# Tuning a minibinder against a Collimonas Knr4/Smi1-like protein

A helix-borne tyrosine offers its broad ring to a binder at this site on the target, a Knr4/Smi1-like domain-containing protein from Collimonas.

Target sequence: MTIKELTAVLQPPEVPIEAPSSGGWSEVERRLKTALPQDYKDYVEIFGSGAVSNFLWILNPFSVNPNLNLEQQLKTQTDVLGDLRNYGEDVPYRCFPQAGGIFPFALSDNGDVLYWLTNGLPAEWTVVVNEARGPEWQHFDLPMTDFVTGVLTKKFSCHIFPSNFPGQFPNFSPKC

Starting minibinder: MSSKKEREAKIEYLEFLMELFEILKEELAEVEEEFQKNPSEESKERIEELKPIMVFVLRELYYIKHKVYSPDDDDEDED

Modelled complex:
């Protein structure tokens, strides 16, 4: 449920890269016109930018890398989904800021995209995963940190992810 | 093998995909216009052929773009 369970299985870095600035969350949330889940904000504070087991990249609104930036990726993935729809792919979710729309929060090394499904309050948002090079979608009725912890501890699996993830010993590599 | 050569190859492929996507987009627009003016089974079949190809190219384009602009362990000077 909380970031505490995640830090029990994934060692945080001594010095997080691209850590939030003072007042930074208020500015991000003002631009987005929504509060973000507290577990996500805690994750960014504790880990910063980097890779989970050299595979998952949780997006960071404070990153100077546009490919890792939460706000830039919101625009990018919304445009991608719009284009896919225009050429006939069935995209079964609406995009944020539409009510209950999806909001990207992570990328895999293969380019799979993890989204919040923004139903209800930010604390109630759940996880949807979309395959990078195919039309598969998978929904998990869990907050972000419970999803990540569950996959890393092999409590469940995501069929979209490769069978070698997460490996035997999860790790975090700070990088931007 | 050099990580620099691998990155250069990905960039060349990305450029190819971007070009291919624009060509396909123009072809689709032309065939859709023809179908609107003079509906035929031939033009309908061409539209149905082109759309899945465009989806494939678009997904490949964004996948390669992701690989080119993601951080890398191979001593790249990209941040």
């Amino acid at each position: 449920m909380t970031i505490k369970e995640l830090t029990a299985v994934l060692q945080p870095p001594e010095v997080p890269i691209e850590a939030p600035s003072s007042g930074g969350w208020s500015e991000v949330e003002r631009r987005l016109k929504t509060a973000l889940p507290q577990d996500y904000k805690d994750y960014v504070e504790i880990f910063g930018s980097g890779a989970v087991s050299n595979f998952l990249w949780i997006l960071n609104p404070f990153s100077v890398n546009p490919n890792l930036n939460l706000e830039q990726q919101l625009k990018t993935q919304t445009d991608v989904l719009g284009d896919l729809r225009n050429y006939g792919e069935d995209v079964p979710y609406r995009c944020f800021p539409q009510a209950g729309g999806i909001f990207p929060f992570a990328l895999s090394d293969n380019g799979d995209v993890l989204y919040w499904l923004t139903n209800g309050l930010p604390a109630e948002w759940t996880v949807v995963v979309n395959e990078a090079r195919g039309p598969e979608w998978q929904h998990f009725d869990l907050p972000m940190t419970d999803f990540v912890t569950g996959v890393l501890t092999k409590k469940f699996s995501c069929h979209i992810f490769p069978s070698n993830f997460p490996g035997q010993f999860p790790n975090f590599s700070p990088k931007c | 093998m050099s990580s620099k050569k691998e990155r250069e190859a990905k960039i060349e492929y990305l450029e190819f995909l971007m070009e291919l996507f624009e060509i396909l987009k123009e072809e689709l627009a032309e065939v859709e216009e023809e179908f609107q003016k003079n509906p035929s089974e031939e033009s309908k079949e061409r539209i149905e052929e082109l759309k899945p190809i465009m989806v494939f190219v678009l997904r490949e384009l964004y996948y390669i773009k992701h690989k080119v602009y993601s951080p890398d362990d191979d001593d790249e000077d990209e941040d």

The binder's two helices gather around that tyrosine, Y87. The second also passes target R133 and D109, and the loop after it reaches W57 and K175. All structures here are models, and all binding effects are predicted from them, not measured.

## L28I+R59L+D73N

Binder L28 touches target Y87, R59 bonds to E89 and nearby loop backbone, and D73 pairs with K175. What does L28I+R59L+D73N do?

The mutant is predicted to bind better and becomes the current lead. I28 keeps target Y87 and L59 rests against L84 and R133, but both salt bridges disappear, so the contacts do not readily explain the gain.

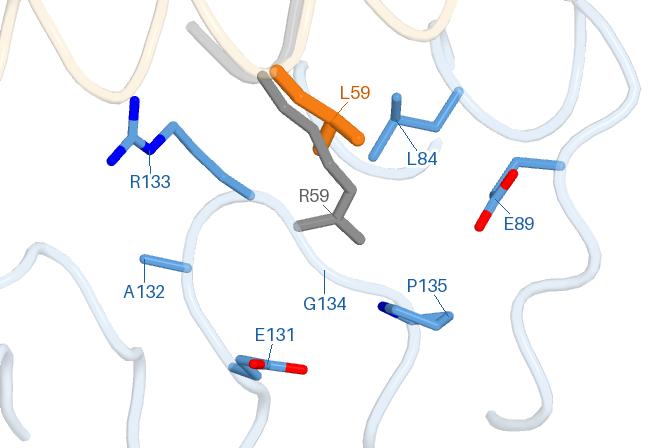
R59L beside target L84, E89 and R133, with the old side chain gray, the new orange and target residues blue. The close-ups each come from a single predicted structure, whose polar contacts are dashed; a bond that most other predictions lack is treated as absent in the text.

## L59I+Y69R+D72A

Binder L59 touches target L84 and R133, Y69 makes a backbone hydrogen bond with N67, and D72 lies near the similarly charged D109. How does L59I+Y69R+D72A fare?

It is predicted to be tolerated, leaving the lead unchanged. I59 and R69 keep the same partners and A72 only grazes the target, which may explain the tie.

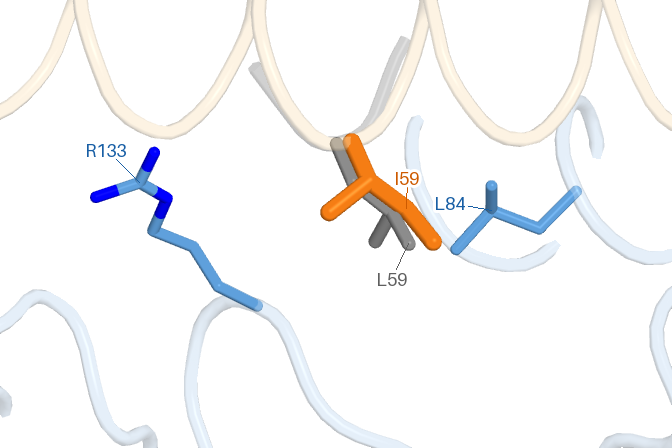
L59I beside target L84 and R133.

## L58F

On the binder's second helix, L58 lies against target D83, L84 and Y87. Would phenylalanine suit this spot?

L58F is predicted to be severely damaging. No reliable pose emerges; perhaps the ring is too bulky.

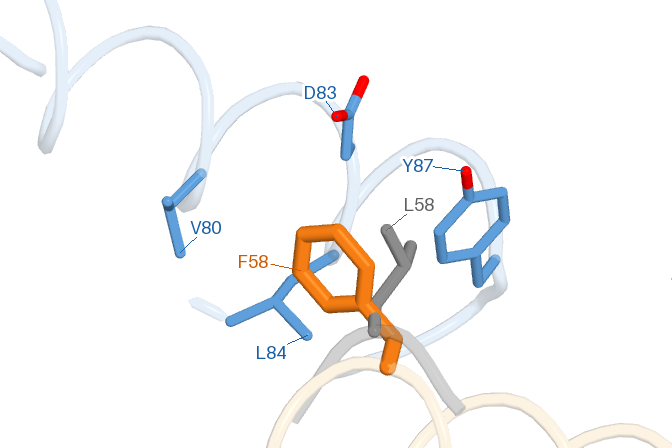
L58F among target V80, D83, L84 and Y87.

## L58D

What if aspartate replaces that same leucine?

Predicted binding is far weaker, and the binder's placement is uncertain. A carboxylate would plausibly repel target D83 and sacrifice nonpolar packing.

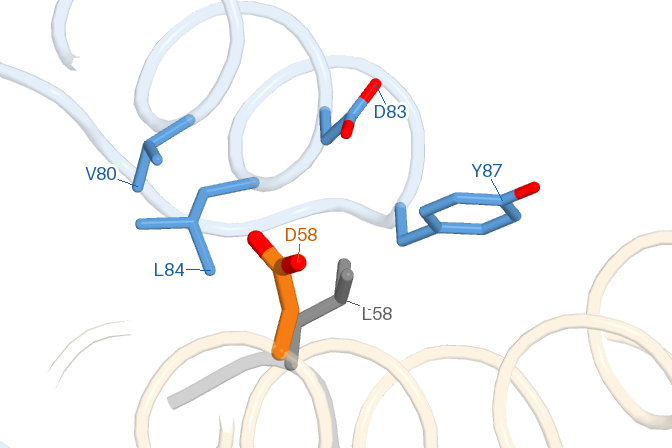
L58D laid onto the earlier pose, near target D83, L84 and Y87.

## I28T+K51N+Y63Q

Binder I28 and K51 meet target Y87, while Y63 covers N110 and R133. What follows from I28T+K51N+Y63Q?

This mutant badly underperforms in silico and has no dependable pose. Smaller polar side chains probably give up packing, though no single substitution can be blamed.

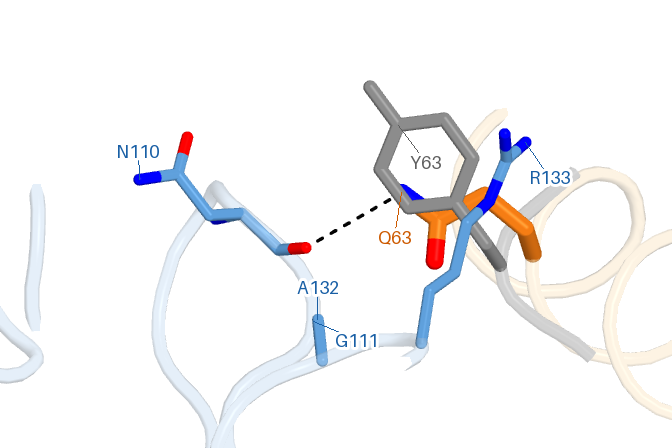
Y63Q near target N110 and R133.

## E60H

Binder E60 forms a salt bridge with target R133. Can histidine stand in?

E60H is predicted to bind more weakly. The largely neutral histidine only brushes R133, suggesting that the charge pair matters.

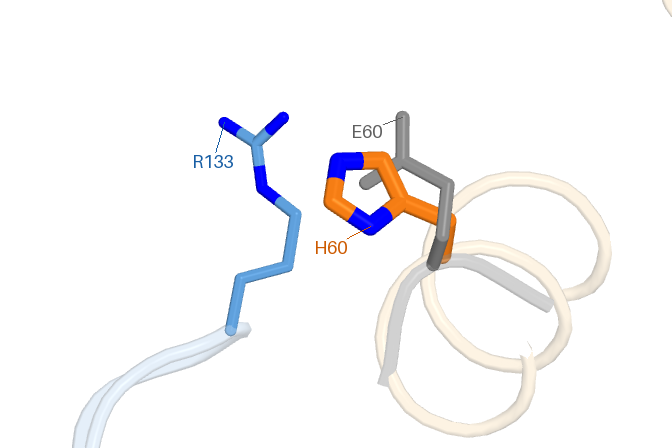
E60H opposite target R133.

## Y62A+D72N

Binder Y62 touches target V80 and hydrogen-bonds to D83, and D72 still neighbors D109. What comes of Y62A+D72N?

The pair is predicted to be advantageous and is carried forward. A62 has no lasting contact, while N72 hydrogen-bonds to target D109. Relieved repulsion may help, but removing the tyrosine could also contribute.

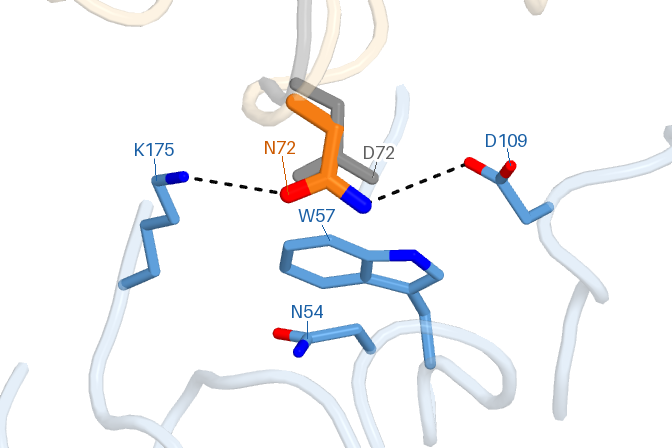
D72N near target W57, D109 and K175.

## I28R+L59E

Binder I28 rests on target Y87, and L59 on L84 and R133. How do the charges of I28R+L59E fit?

They are predicted to destabilize the complex. R28 bonds to the backbone of target Y87, but E59 loses L84 and approaches E89, a likely source of repulsion.

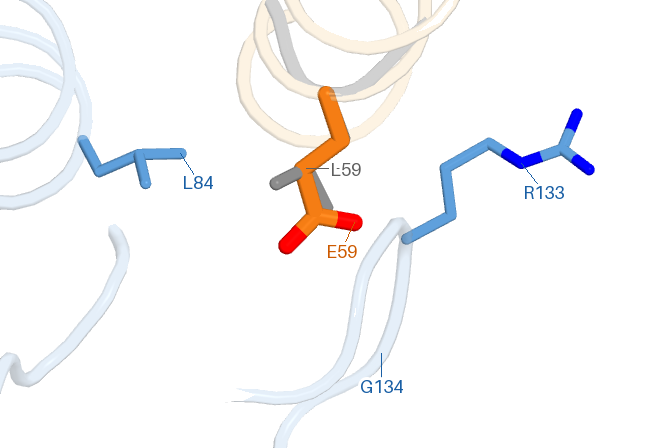
L59E beside target L84, R133 and G134.

## L59R

What if binder L59, still against target L84 and R133, reverts to arginine?

L59R is predicted to bind more tightly and becomes the current lead. Arginine pairs with target E89 and hydrogen-bonds to N130 and the backbone of E131, A132 and G134. This network likely explains the gain, and suggests that the first mutant advanced despite losing arginine.

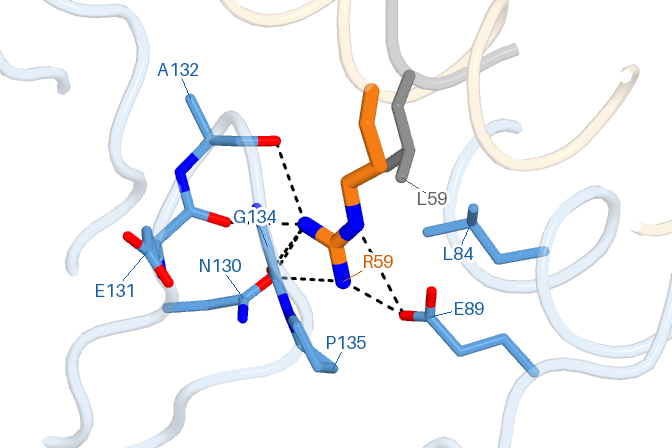
L59R among target E89, N130, E131, A132 and G134.

## M54N+E60W+A62M

Binder M54 touches target Y87, E60 pairs with R133, and A62 now meets A132. Where does M54N+E60W+A62M leave things?

It is predicted to bind much worse. Binder N54 retains target Y87 and M62 reaches V80, but W60 holds nothing steadily. The missing salt bridge is one plausible cause.

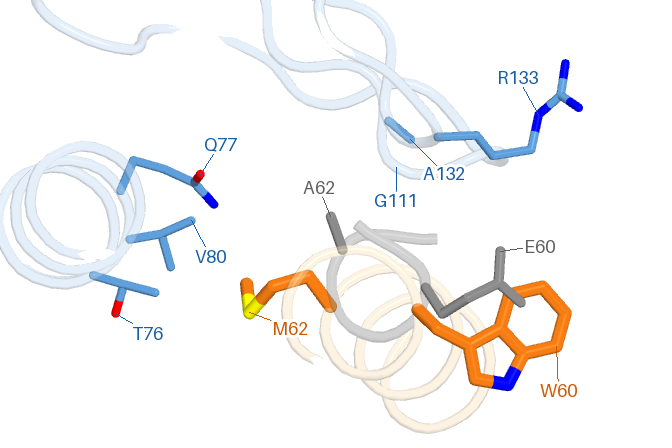
A62M and E60W with target V80, A132 and R133.

## L58F+E60L+N72D

Binder L58 contacts target D83 and L84, E60 engages R133, and N72 touches W57 while bonding to D109 and K175. What about L58F+E60L+N72D?

The combination is predicted to destabilize the complex sharply. F58 extends to target V80 and Y87, but L60 abandons R133 and D72 keeps only a backbone bond to K175. Wider packing apparently cannot make up the difference.

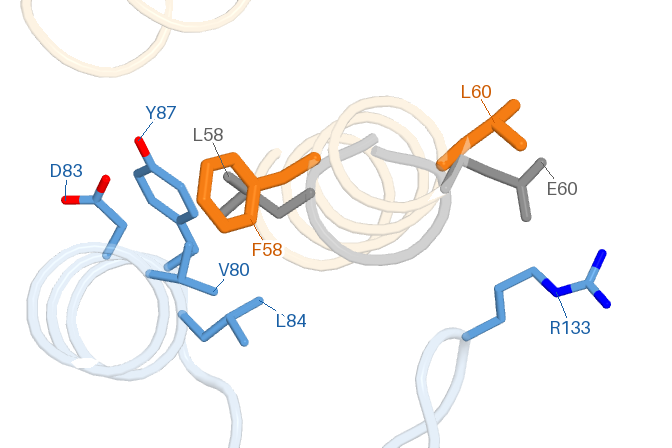
L58F and E60L with target D83, L84, Y87 and R133.

## V55N+A62Y+N72A

Binder V55 lies against target Y87 and E89, A62 meets A132, and N72 links D109 and K175. How does V55N+A62Y+N72A compare?

It underperforms heavily in silico. N55 bonds to target E89 and Y62 to D83, while A72 keeps only W57. Binder R59 also loses some packing, possibly because tyrosine crowds it.

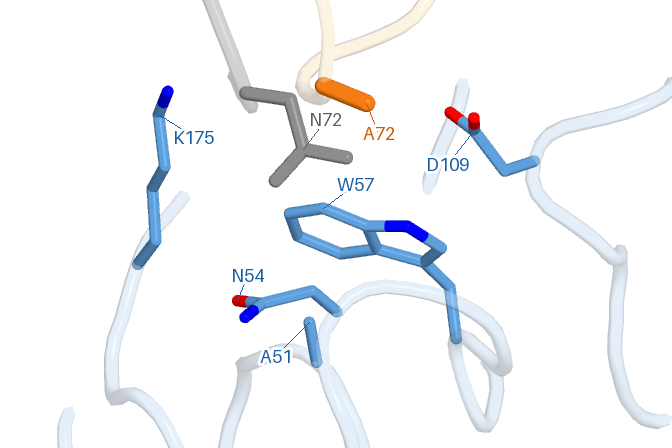
N72A near target W57, D109 and K175.

## A62Y+K67Q+N72A

Binder K67 forms a salt bridge with target D109 and a hydrogen bond with N110. What if K67Q accompanies A62Y+N72A instead?

Much weaker binding is predicted. Q67 retains only a bond to the backbone of target D109. Lost charge pairing may hurt, as may the substitutions shared with the previous mutant.

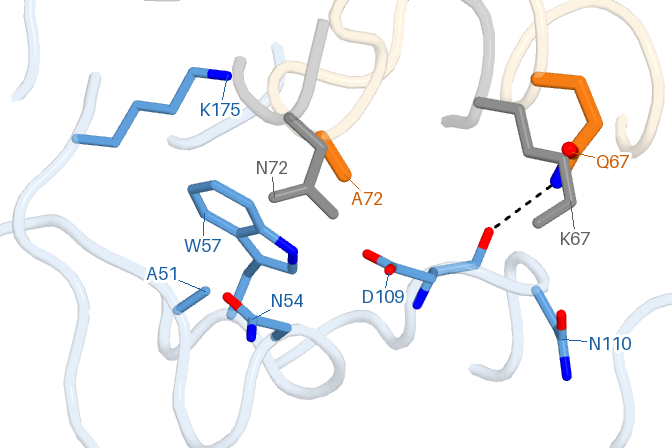
N72A and K67Q near target W57, D109 and N110.

## K67E+S70A+P71S

Binder K67 pairs with target D109, S70 skims the surface, and P71 nestles among W57, L68, K175 and C176. What does K67E+S70A+P71S bring?

It is predicted to be damaging. E67 and A70 scarcely reach the target, and S71 holds no steady contact. Charge reversal and the loss of proline's packing are both plausible causes.

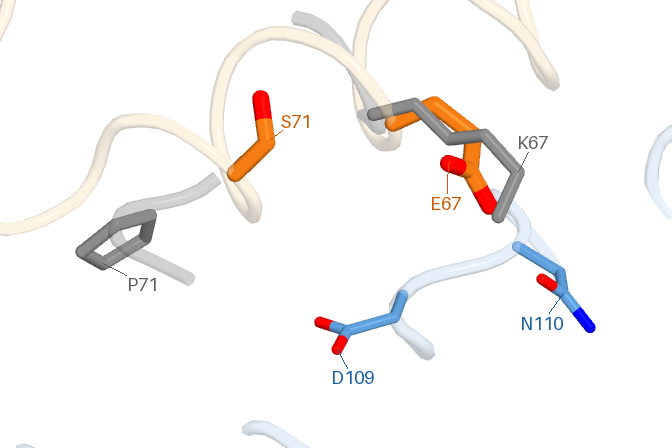
P71S and K67E with target D109 and N110, the old binder laid onto the new pose.

## N72L

Binder N72 touches target W57 and hydrogen-bonds to D109 and K175. What would leucine do there?

N72L is predicted to be tolerated, and the current lead stays. Leucine settles against target N54 and W57, and binder D75 pairs with K175, perhaps offsetting the lost bonds.

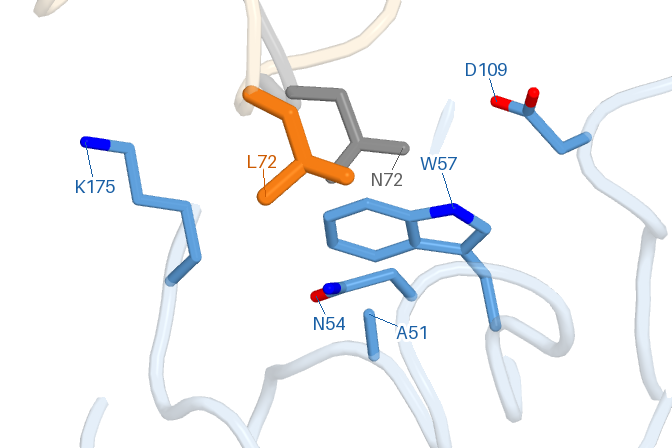
N72L beside target N54, W57, D109 and K175.

## M54I+L61I

Binder M54 leans on target Y87, while L61 has no regular partner on the target. Does M54I+L61I make a difference?

The mutant is predicted to bind far worse. I54 still meets target Y87, but binder R59 and A62 lose packing against A132. Branching close to the backbone may strain the helix, though the contacts cannot establish that.

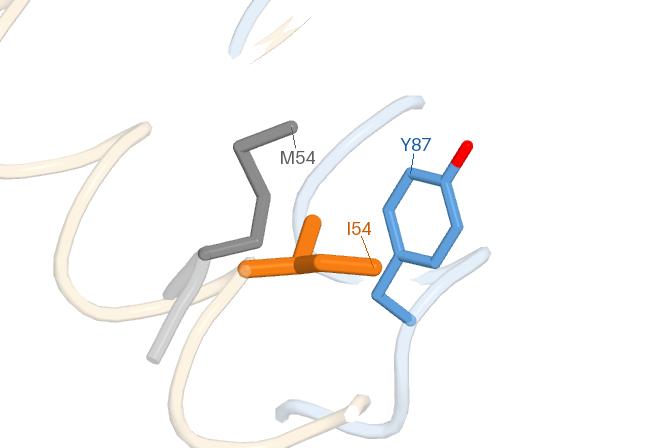
M54I beside target Y87.

## K51I+Y69H+N72G

Binder K51 touches target Y87, Y69 meets N67, and N72 spans W57, D109 and K175. How does K51I+Y69H+N72G perform?

It is predicted to be highly damaging. I51 and H69 keep their partners, and H69 adds a backbone bond with target N65, but G72 retains only one with K175. Glycine may loosen the loop, and binder R59 loses hydrogen bonds too.

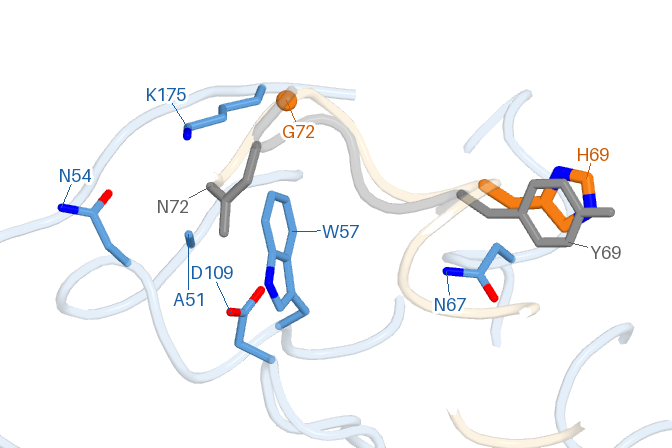
N72G and Y69H near target W57, N67, D109 and K175.

## V55F+E60L+A62I

Binder V55 contacts target Y87 and E89, E60 pairs with R133, and A62 touches A132. What happens with V55F+E60L+A62I?

Predicted binding is far worse, with no trustworthy pose to inspect. Added bulk and the removal of glutamate are reasonable suspects.

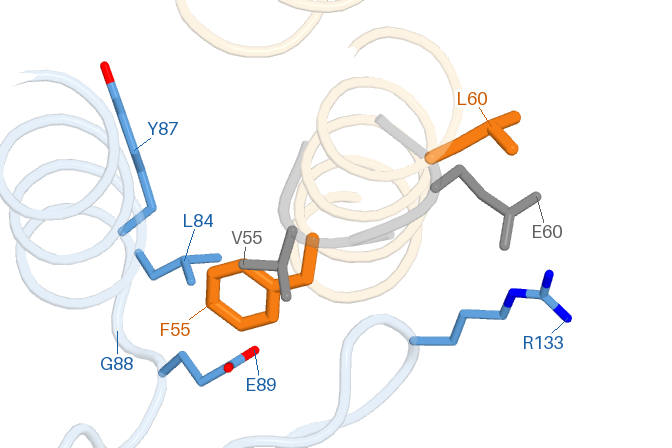
V55F and E60L with target Y87, E89 and R133.

## The final design and what the predictions favor

The best design is the lead produced by L59R. It differs from the start by L28I+Y62A+D72N+D73N and is predicted to bind far better, with a confidently modelled interface.

Final sequence: MSSKKEREAKIEYLEFLMELFEILKEEIAEVEEEFQKNPSEESKERIEELKPIMVFVLRELAYIKHKVYSPNNDDEDED

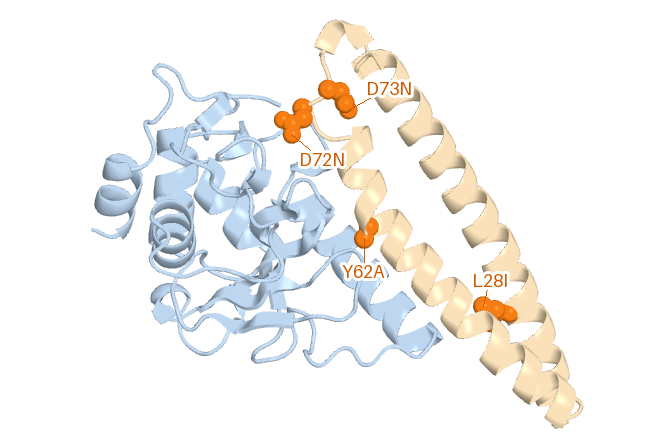
The final complex, with the target pale blue, the binder pale orange and side chains changed from the start as orange spheres.

The predictions most clearly favor arginine at binder position 59, reaching target E89 and the N130–G134 stretch, glutamate at 60 facing R133, and leucine at 58 against D83 and L84. Position 72 accepts a neutral side chain that either bonds, like asparagine, or packs, like leucine.

Combined substitutions more tentatively favor keeping binder I28, K51, M54 and V55 around target Y87, a small residue at 62, Y63 over N110 and R133, lysine at 67 by D109, and proline at 71 against W57. The models argue against placing acids beside target D83, E89 or D109, adding bulk at binder positions 58 or 62, and giving up the charge at 60.